Shaping a minibinder for a DUF1016 N-terminal domain

A patch of protein surface that mixes oily side chains with charged and polar ones poses a chemical problem: a binder must cover the first kind without leaving the second buried and unpaired. The DUF1016 N-terminal domain-containing protein from Bacteroidota offers such a patch, here approached by a helical minibinder of 85 residues. All structures are computer models, and every effect on binding is predicted from them, not measured.

Target sequence: MTQLLNKDYKNWITEIKSKIRSVQLKAATTVNASLIQFYWELGSMITEKQTAWGTSFLENMSNDLKDEFPEMKGFSVTNLKYCKLFYKQFYFSPQLGDEQDSNSPQLGDENLLPLLIQIPWGHIKLIIDKIKI

Starting binder: QSKKKVSDKKFLELLKKKLKKNNGKLKTIDDYFKFVEKFIKKYKGISKKAKKLAYIQGALFQKYKDNMDKAYKLAEKPIDFVPDN

The two are predicted to dock like this:
């Protein structure tokens, strides 16, 4: 191969390697969005039952989920509590929502979940800690 | 010196501009949240929802920074083309 072909090949293969890495990063981003949406739904399901069942069921729930899905992470009692807080802090409801801080509905009347599904769960937990105060 | 009054919309627009201007200096999630907190303290009457959105903005800017850093690191390492997990 000539030196020009070798340089063109090296540039070409470098661009392909960059595209492969971008695809891997995009796949991880898609998985994150699904995970965050699941945690929000889990929080809603916990919230629905807590009025009737109190707070002690979270420990049984944690054990049952770990028993059924032993290779999955995220079913600690602490994480289940964060799922509940996640839902409560970002739940939008015209009837039951807290209106005390706004002169009107949410800024632009937007659902916050589409923004939150872009953020890693660990950072969402930190946001929850900041806004509780 | 004294705290400024702005609408929630204007506050978030100003924060976004300041985050863009300072993005090269911020790296960790703690850096972004401290920046957001300092910015919140400069203003009066910011609603709870605007504060929530400010932290979300900070986290989104951090995510962009982290994605760019990861892209550079991935370009330096051998490729794992097929994720198995």
């Amino acid at each position: 191969m000539t030196q020009l072909l070798n340089k063109d090949y090296k540039n070409w293969i470098t661009e392909i390697k960059s595209k492969i890495r971008s695809v891997q990063l995009k796949a991880a981003t898609t998985v994150n969005a699904s995970l965050i949406q699941f945690y929000w739904e889990l929080g809603s399901m916990i919230t629905e039952k807590q009025t009737a069942w109190g707070t002690s069921f979270l420990e049984n729930m944690s054990n049952d989920l770990k028993d059924e899905f032993p290779e999955m992470k995220g079913f600690s009692v602490t994480n289940l509590k964060y799922c509940k807080l996640f839902y409560k802090q970002f739940y939008f409801s015209p009837q039951l929502g807290d209106e005390q801080d706004s002169n009107s509905p949410q800024l632009g009347d937007e659902n916050l979940l589409p923004l939150l599904i872009q953020i890693p769960w660990g950072h969402i937990k930190l946001i929850i800690d900041k806004i509780k105060i | 010196q004294s705290k400024k009054k702005v609408s929630d919309k204007k506050f978030l627009e100003l924060l976004k501009k300041k985050l863009k201007k300072n993005n090269g200096k911020l790296k960790t999630i703690d850096d972004y949240f401290k920046f957001v907190e300092k910015f919140i303290k400069k203003y009066k009457g910011i609603s709870k929802k605007a504060k929530k959105l400010a932290y979300i903005q900070g986290a989104l800017f951090q995510k962009y920074k982290d994605n760019m850093d990861k892209a550079y690191k991935l370009a330096e390492k051998p490729i794992d083309f097929v994720p198995d997990n």

At the start, the binder's third helix lays Y55, I56, A59 and L60 against a largely hydrophobic stretch of the target that includes L115, L116, I119 and I127. From the second helix, binder F33 touches target L126, I127 and K130, while binder E37 forms a salt bridge with that lysine. Each trial makes its substitutions in the binder and is compared with the best design so far.

Trial 1, K48D+K63Q, comes out ahead in the prediction. In the third helix, binder K63 only grazes target Q118, whereas the shorter, neutral glutamine settles against target P120. Position 48 has no steady contact in either form. The pose also shifts: binder D8 and L53 leave target L107, and binder L74 moves from target R21 to Q24. The new proline contact may help, but neither substitution can take the credit alone. Both are carried forward.

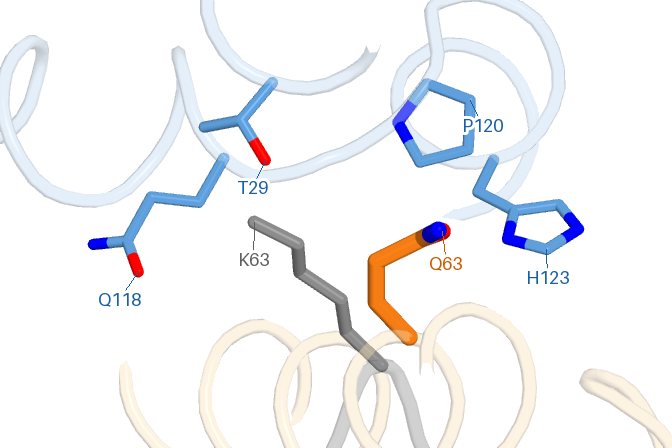
K63Q near target Q118 and P120, with the old side chain gray, the new one orange and target residues blue. Throughout, dashed lines are the polar contacts of just the one model drawn; only those that persist from model to model count as bonds in the text.

In trial 2, Y55R+L74I comes out far behind in the prediction. Binder Y55 had rested on target I127 and K130, and L74, in the fourth helix, on target Q24; the variant has no reliable placement. Trading an aromatic ring for a positive charge beside an isoleucine and a lysine is a plausible cause, though the two changes are not separated.

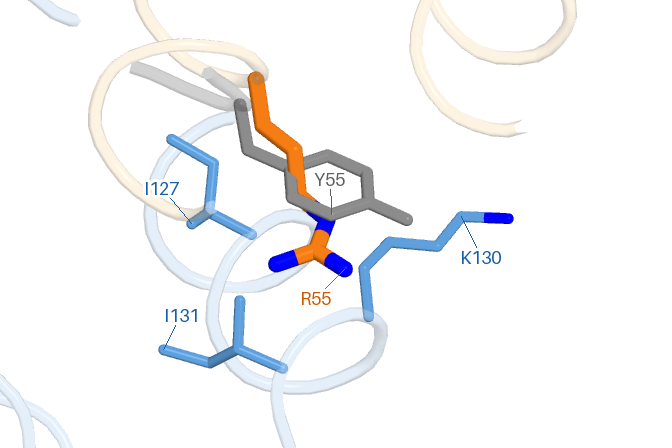
Y55R laid onto the earlier pose, near target I127, K130 and I131.

F33W+E37D+N67S+L74I, trial 3, also falls far behind, with no dependable predicted pose. Tryptophan needs more room than binder F33 takes against target L126, I127 and K130, and aspartate has less reach than E37 toward that lysine. Binder N67 and L74, which touched target L25 and Q24, change too, so the blame cannot be assigned.

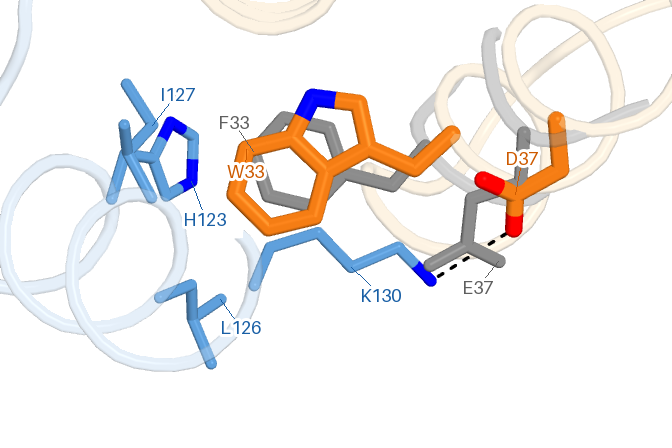
F33W and E37D beside target H123, L126, I127 and K130.

Trial 4 makes the single substitution I29V and comes out level in the prediction. One carbon smaller, this second-helix residue keeps target H123 but loses L126. Binder F33 and E37 also stop packing on target K130, and a salt bridge from binder K49 to target E110 disappears. These losses seem to cost little, but nothing is gained and I29 stays.

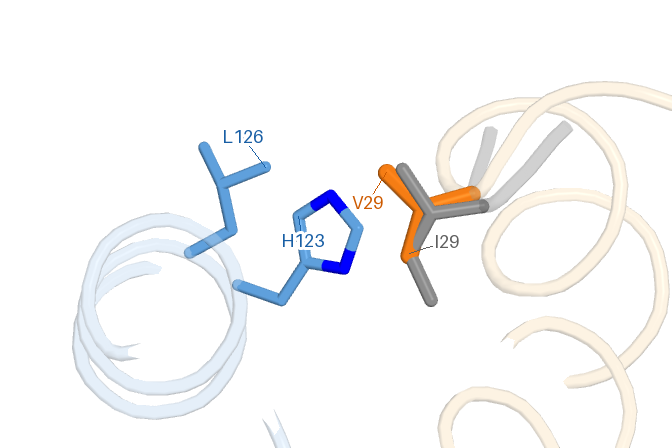
I29V next to target H123 and L126.

With F33E+L60G, trial 5 lands far behind in the prediction, and the model cannot settle on a pose. Glutamate puts a charge where the binder's ring covered target L126 and I127. Glycine removes the side chain that lay on target Q118 and I119, and it tends to destabilize helices. Either could account for the loss.

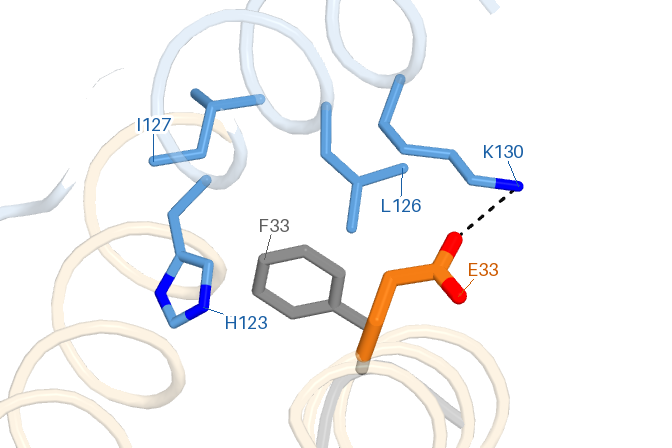
F33E with target H123, L126, I127 and K130.

Trial 6, I56R, comes out far behind in the prediction. Binder I56 sits among target F90, L115 and L116, and with arginine there no convincing complex forms. Because this is a lone substitution, the lesson is fairly direct: these oily neighbours probably cannot accommodate a long, charged side chain.

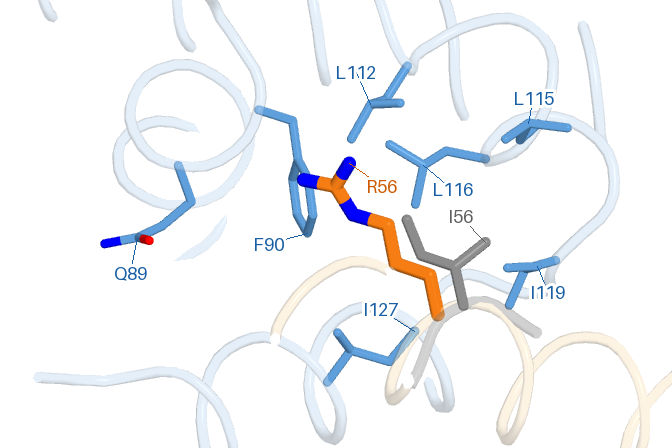
I56R laid onto the earlier pose, among target F90, L112, L115 and L116.

A59F, in trial 7, is likewise predicted to fall far behind. The methyl group of binder A59 rests on target I119, and the phenylalanine variant has no trustworthy pose. Both residues are hydrophobic, so size is the likely problem. An alanine at an interface can mark a close fit with little room to spare.

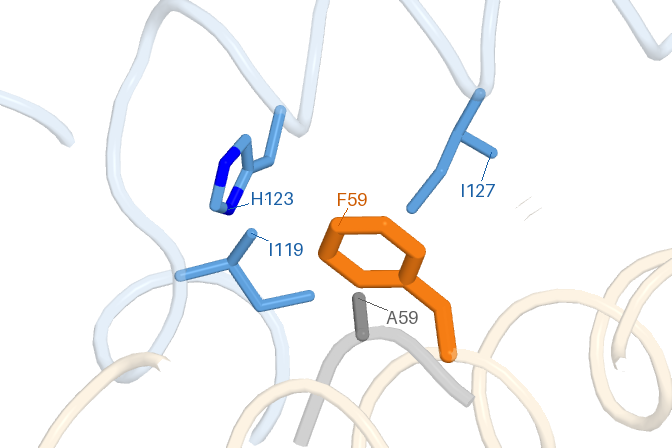
A59F near target I119, H123 and I127.

Trial 8 introduces Y55Q, which comes out far behind in the prediction. The binder's packing on target I127 and K130 gives way to an uncertain placement. Glutamine is neutral, so the positive charge tried earlier is not needed to spoil this position. The broad tyrosine ring, able to cover both isoleucine and the carbon stem of lysine, seems to be what matters.

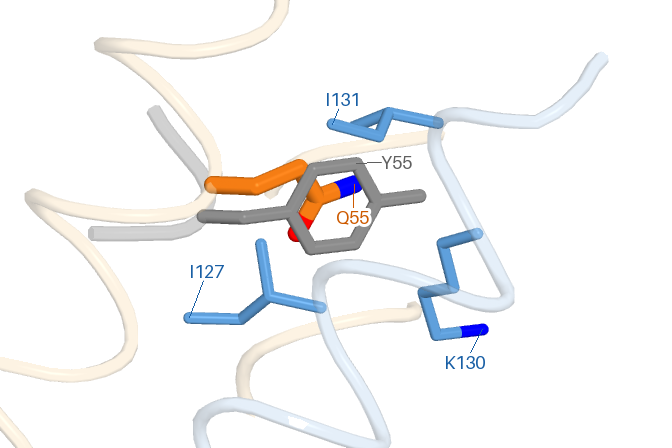
Y55Q beside target I127, K130 and I131.

In trial 9, P78L comes out far ahead in the prediction. Binder P78, in the fourth helix, makes no steady contact, while leucine reaches target L115. Leucine also restores the backbone NH that proline lacks, which may steady the helix. The pose shifts, bringing binder K52 onto target F92 and letting binder Y64 pack on and hydrogen-bond to target Q118. In exchange, binder I29, I56 and N67 release target L126, L115 and L25, respectively. The gain may owe as much to this reseating as to the new contact. L78 is carried forward.

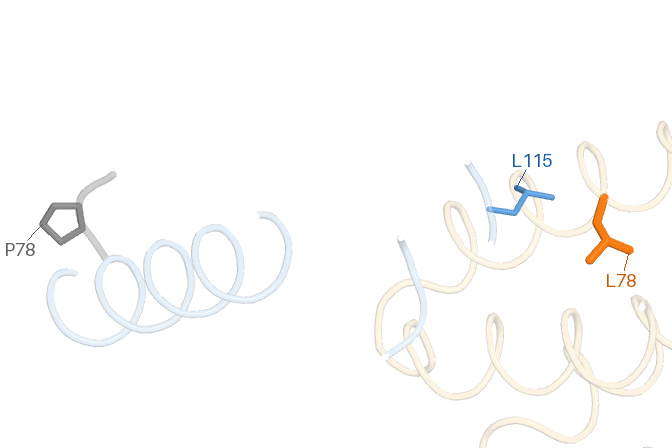
P78L near target L115, with the old binder laid onto the new pose.

Trial 10, K16I+K51I+Q57M+M68L, moves ahead in the prediction. None of these positions touches the target steadily before or after, and the one new contact is binder K77 on target L115. The contacts explain little here. Replacing lysines and a glutamine with hydrophobic residues might firm up the binder's own fold, but that is conjecture. All four substitutions join the best design so far.

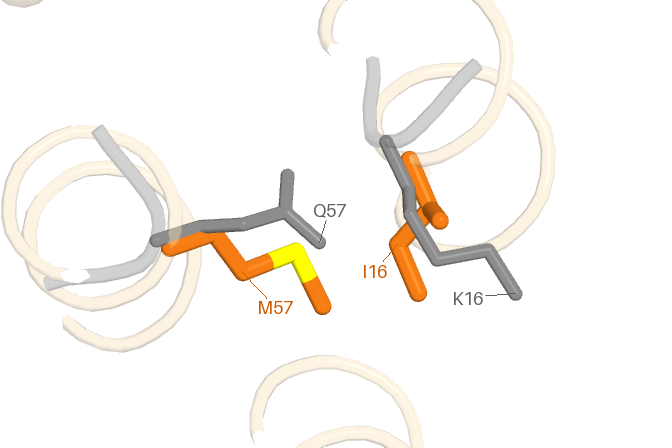
K16I and Q57M, with no target residue close enough to be drawn.

The prediction for L78V, trial 11, comes out about even. The shorter valine only brushes target L115, where binder L78 packs against it. This suggests that the earlier gain depends less on that contact than on replacing proline. Leucine is retained.

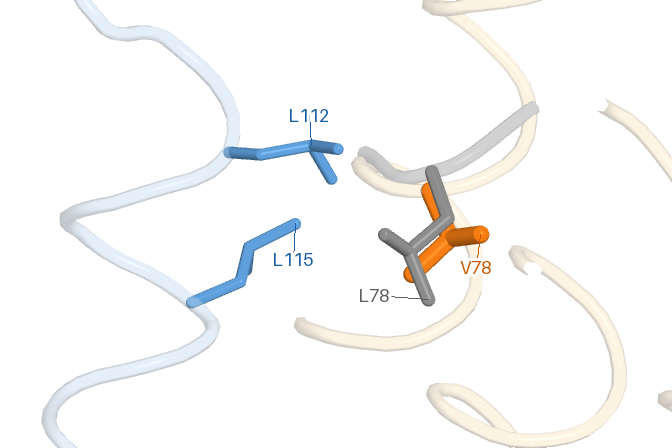
L78V near target L112 and L115.

Trial 12, K49W+F81L, is neither ahead nor behind in the prediction. Binder position 49 trades target F92 for S93, P94 and L112, while the smaller residue at 81, in the fourth helix, keeps target N111 and L112 but loses D109. Binder K52 switches from target F92 to F90, and binder P83 meets target Q95. The rearrangement brings no net benefit and is not kept.

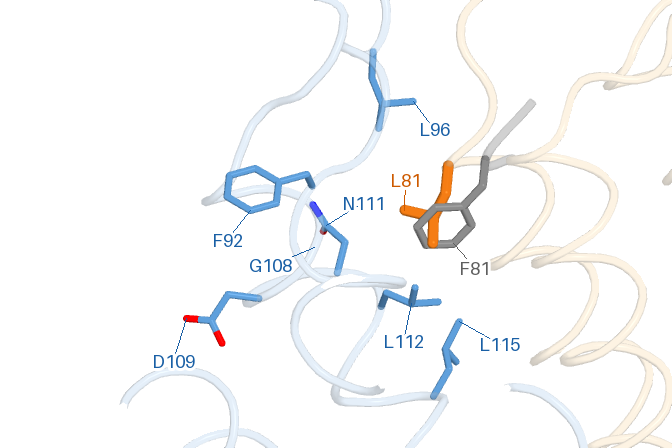
F81L near target D109, N111 and L112.

Y55Q+I56D+Q63V+F81K leaves trial 13 far behind in the prediction, without a credible pose. Y55Q was already very costly alone. In addition, aspartate brings a charge to where binder I56 meets target F90, L112 and L116, echoing the arginine trial with the opposite sign. Binder Q63 had touched target P120, and F81 target D109, N111 and L112, but the effects of changing them cannot be read here.

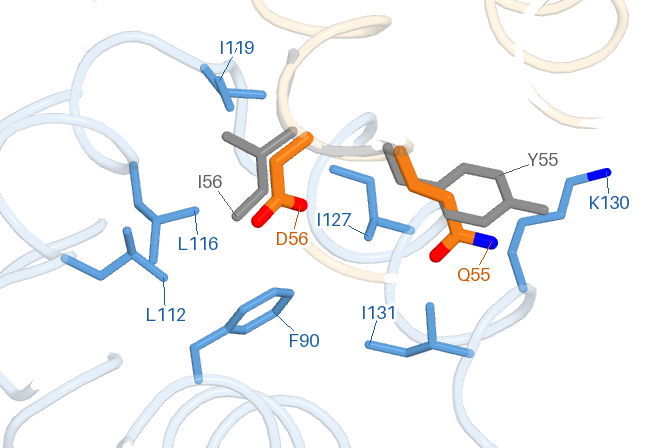
I56D and Y55Q laid onto the earlier pose, near target F90, L116, I127 and K130.

Trial 14 combines L53R+Q63R+L74S+F81Y and comes out level in the prediction. Binder R63 hydrogen-bonds to target T29 and the backbone of target Q118. Meanwhile binder R53 loses target F92 and only skims L112, S74 scarcely reaches target L115 and Q118, and Y81 has no steady contact. Binder L60 picks up target L115. New bonds may offset lost packing, or those packing contacts may count for little. The set is not adopted.

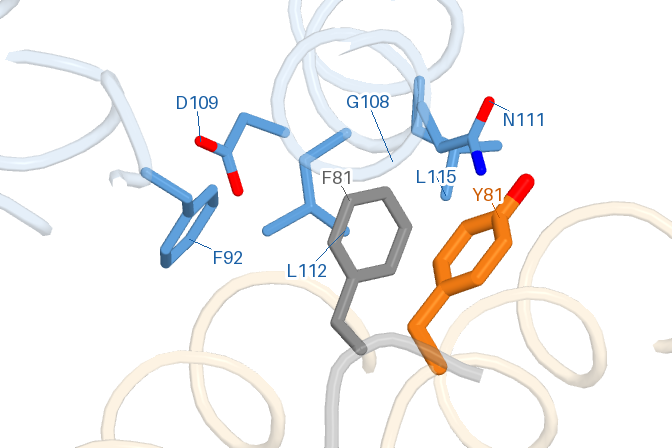
F81Y near target F92, D109, N111 and L112.

For trial 15, F33H+Q63H, the prediction comes out far behind. Binder H33 still touches target L126, I127 and K130, and binder H63 keeps target P120 while adding a hydrogen bond to the backbone of target Q118. The contacts therefore do not explain the drop. Histidine is more polar than phenylalanine and may cover the oily patch poorly, but the pair leaves this unproven.

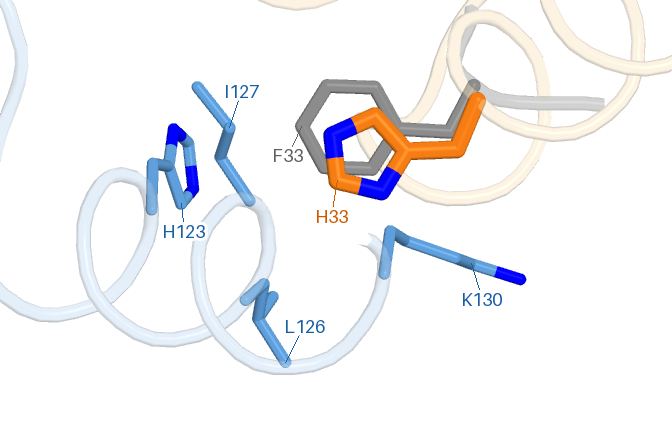
F33H against target H123, L126, I127 and K130.

L74A, trial 16, ties in the prediction. Binder L74 packs on target L115 and Q118, which alanine hardly reaches, and binder L60 gains contact with target L115, as it did when serine was tried. Position 74 thus appears not to need a large side chain, perhaps because L60 compensates. L74 remains.

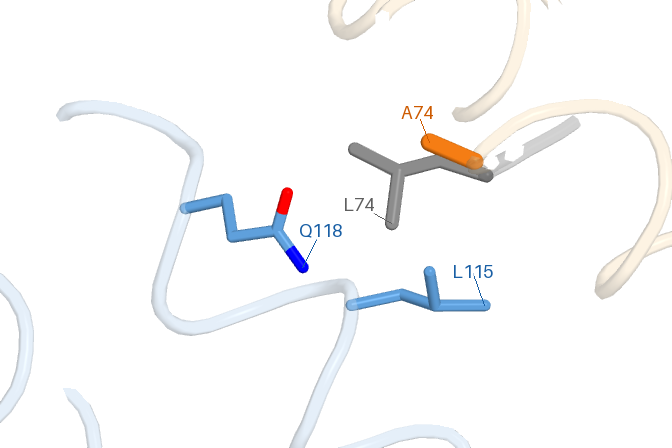
L74A beside target L115 and Q118.

Trial 17, E37Q+A59S+Y64R+F81W, comes out behind in the prediction. Neutralizing binder E37 removes its salt bridge to target K130, and replacing Y64 loses the hydrogen bond to target Q118. Binder S59, still small, keeps target I119 and adds a hydrogen bond to H123, while binder W81 holds target N111 and L112 but not D109. The lost polar pairings could explain the decline, although neither is tested alone.

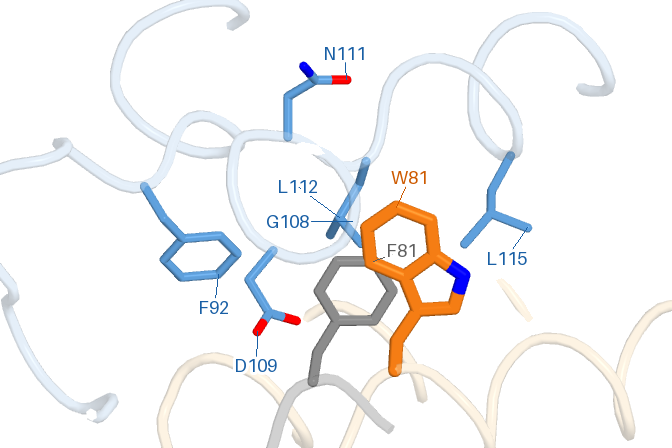
F81W near target D109, N111 and L112.

In trial 18, I29T+F33E+K52Y+F81Y falls far behind in the prediction. Binder E33 makes a salt bridge with target K130 but abandons L126 and I127, and binder T29 only grazes target H123 and L126. Binder Y52 still hydrogen-bonds to target Q89, though no longer to its backbone, and binder Y81 bonds to the backbone of target N111 and L112. Binder Q63 loses target P120. The new polar contacts apparently cannot repay what is lost, plausibly the hydrophobic cover at position 33 above all.

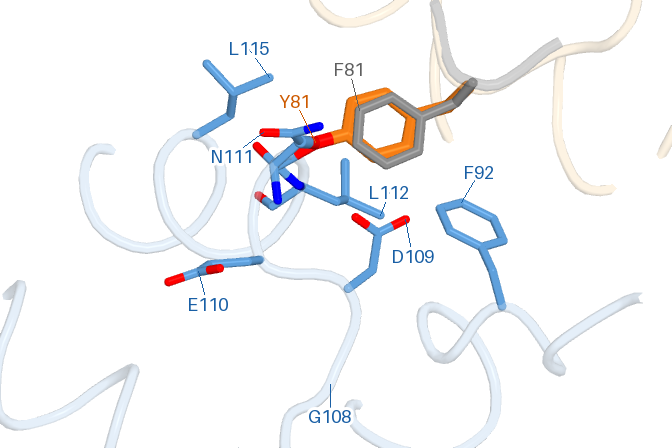
F81Y with target F92, N111 and L112.

The best design overall is the one from trial 10, carrying K16I+K48D+K51I+Q57M+K63Q+M68L+P78L. It comes out far ahead of the start in the prediction, with a confidently modelled interface.

Final binder: QSKKKVSDKKFLELLIKKLKKNNGKLKTIDDYFKFVEKFIKKYKGISDKAIKLAYIMGALFQQYKDNLDKAYKLAEKLIDFVPDN

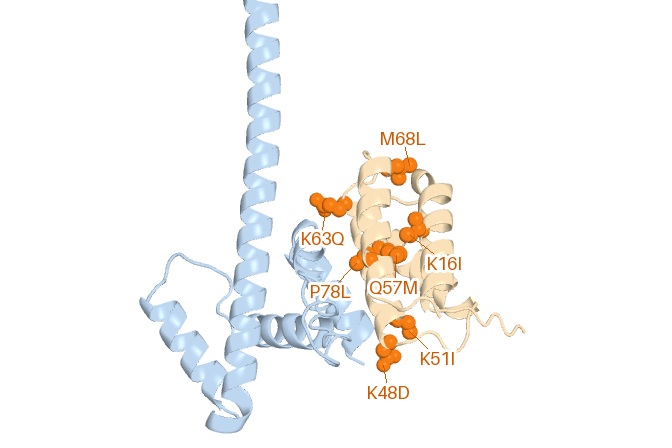
The final complex, with the target pale blue, the binder pale orange and side chains that differ from the start as orange spheres.

For this target, the predictions favor a closely fitted third helix: aromatic Y55 over target I127, K130 and I131, hydrophobic I56 against target F90, L112 and L116, and a small residue at binder position 59 facing target I119. They also favor leucine or valine over proline at binder position 78, near target L115. On evidence from combined substitutions only, they support keeping binder F33 on target L126 and I127, L60 on target I119, E37 paired with target K130, Y64 bonded to target Q118 and Q63 by target P120. Binder positions 29 and 74 tolerate some trimming, and 49, 53 and 81 appear adaptable. The changes to avoid are charge at 56, loss of the ring at 55, bulk at 59 and, less certainly, a polar residue at 33.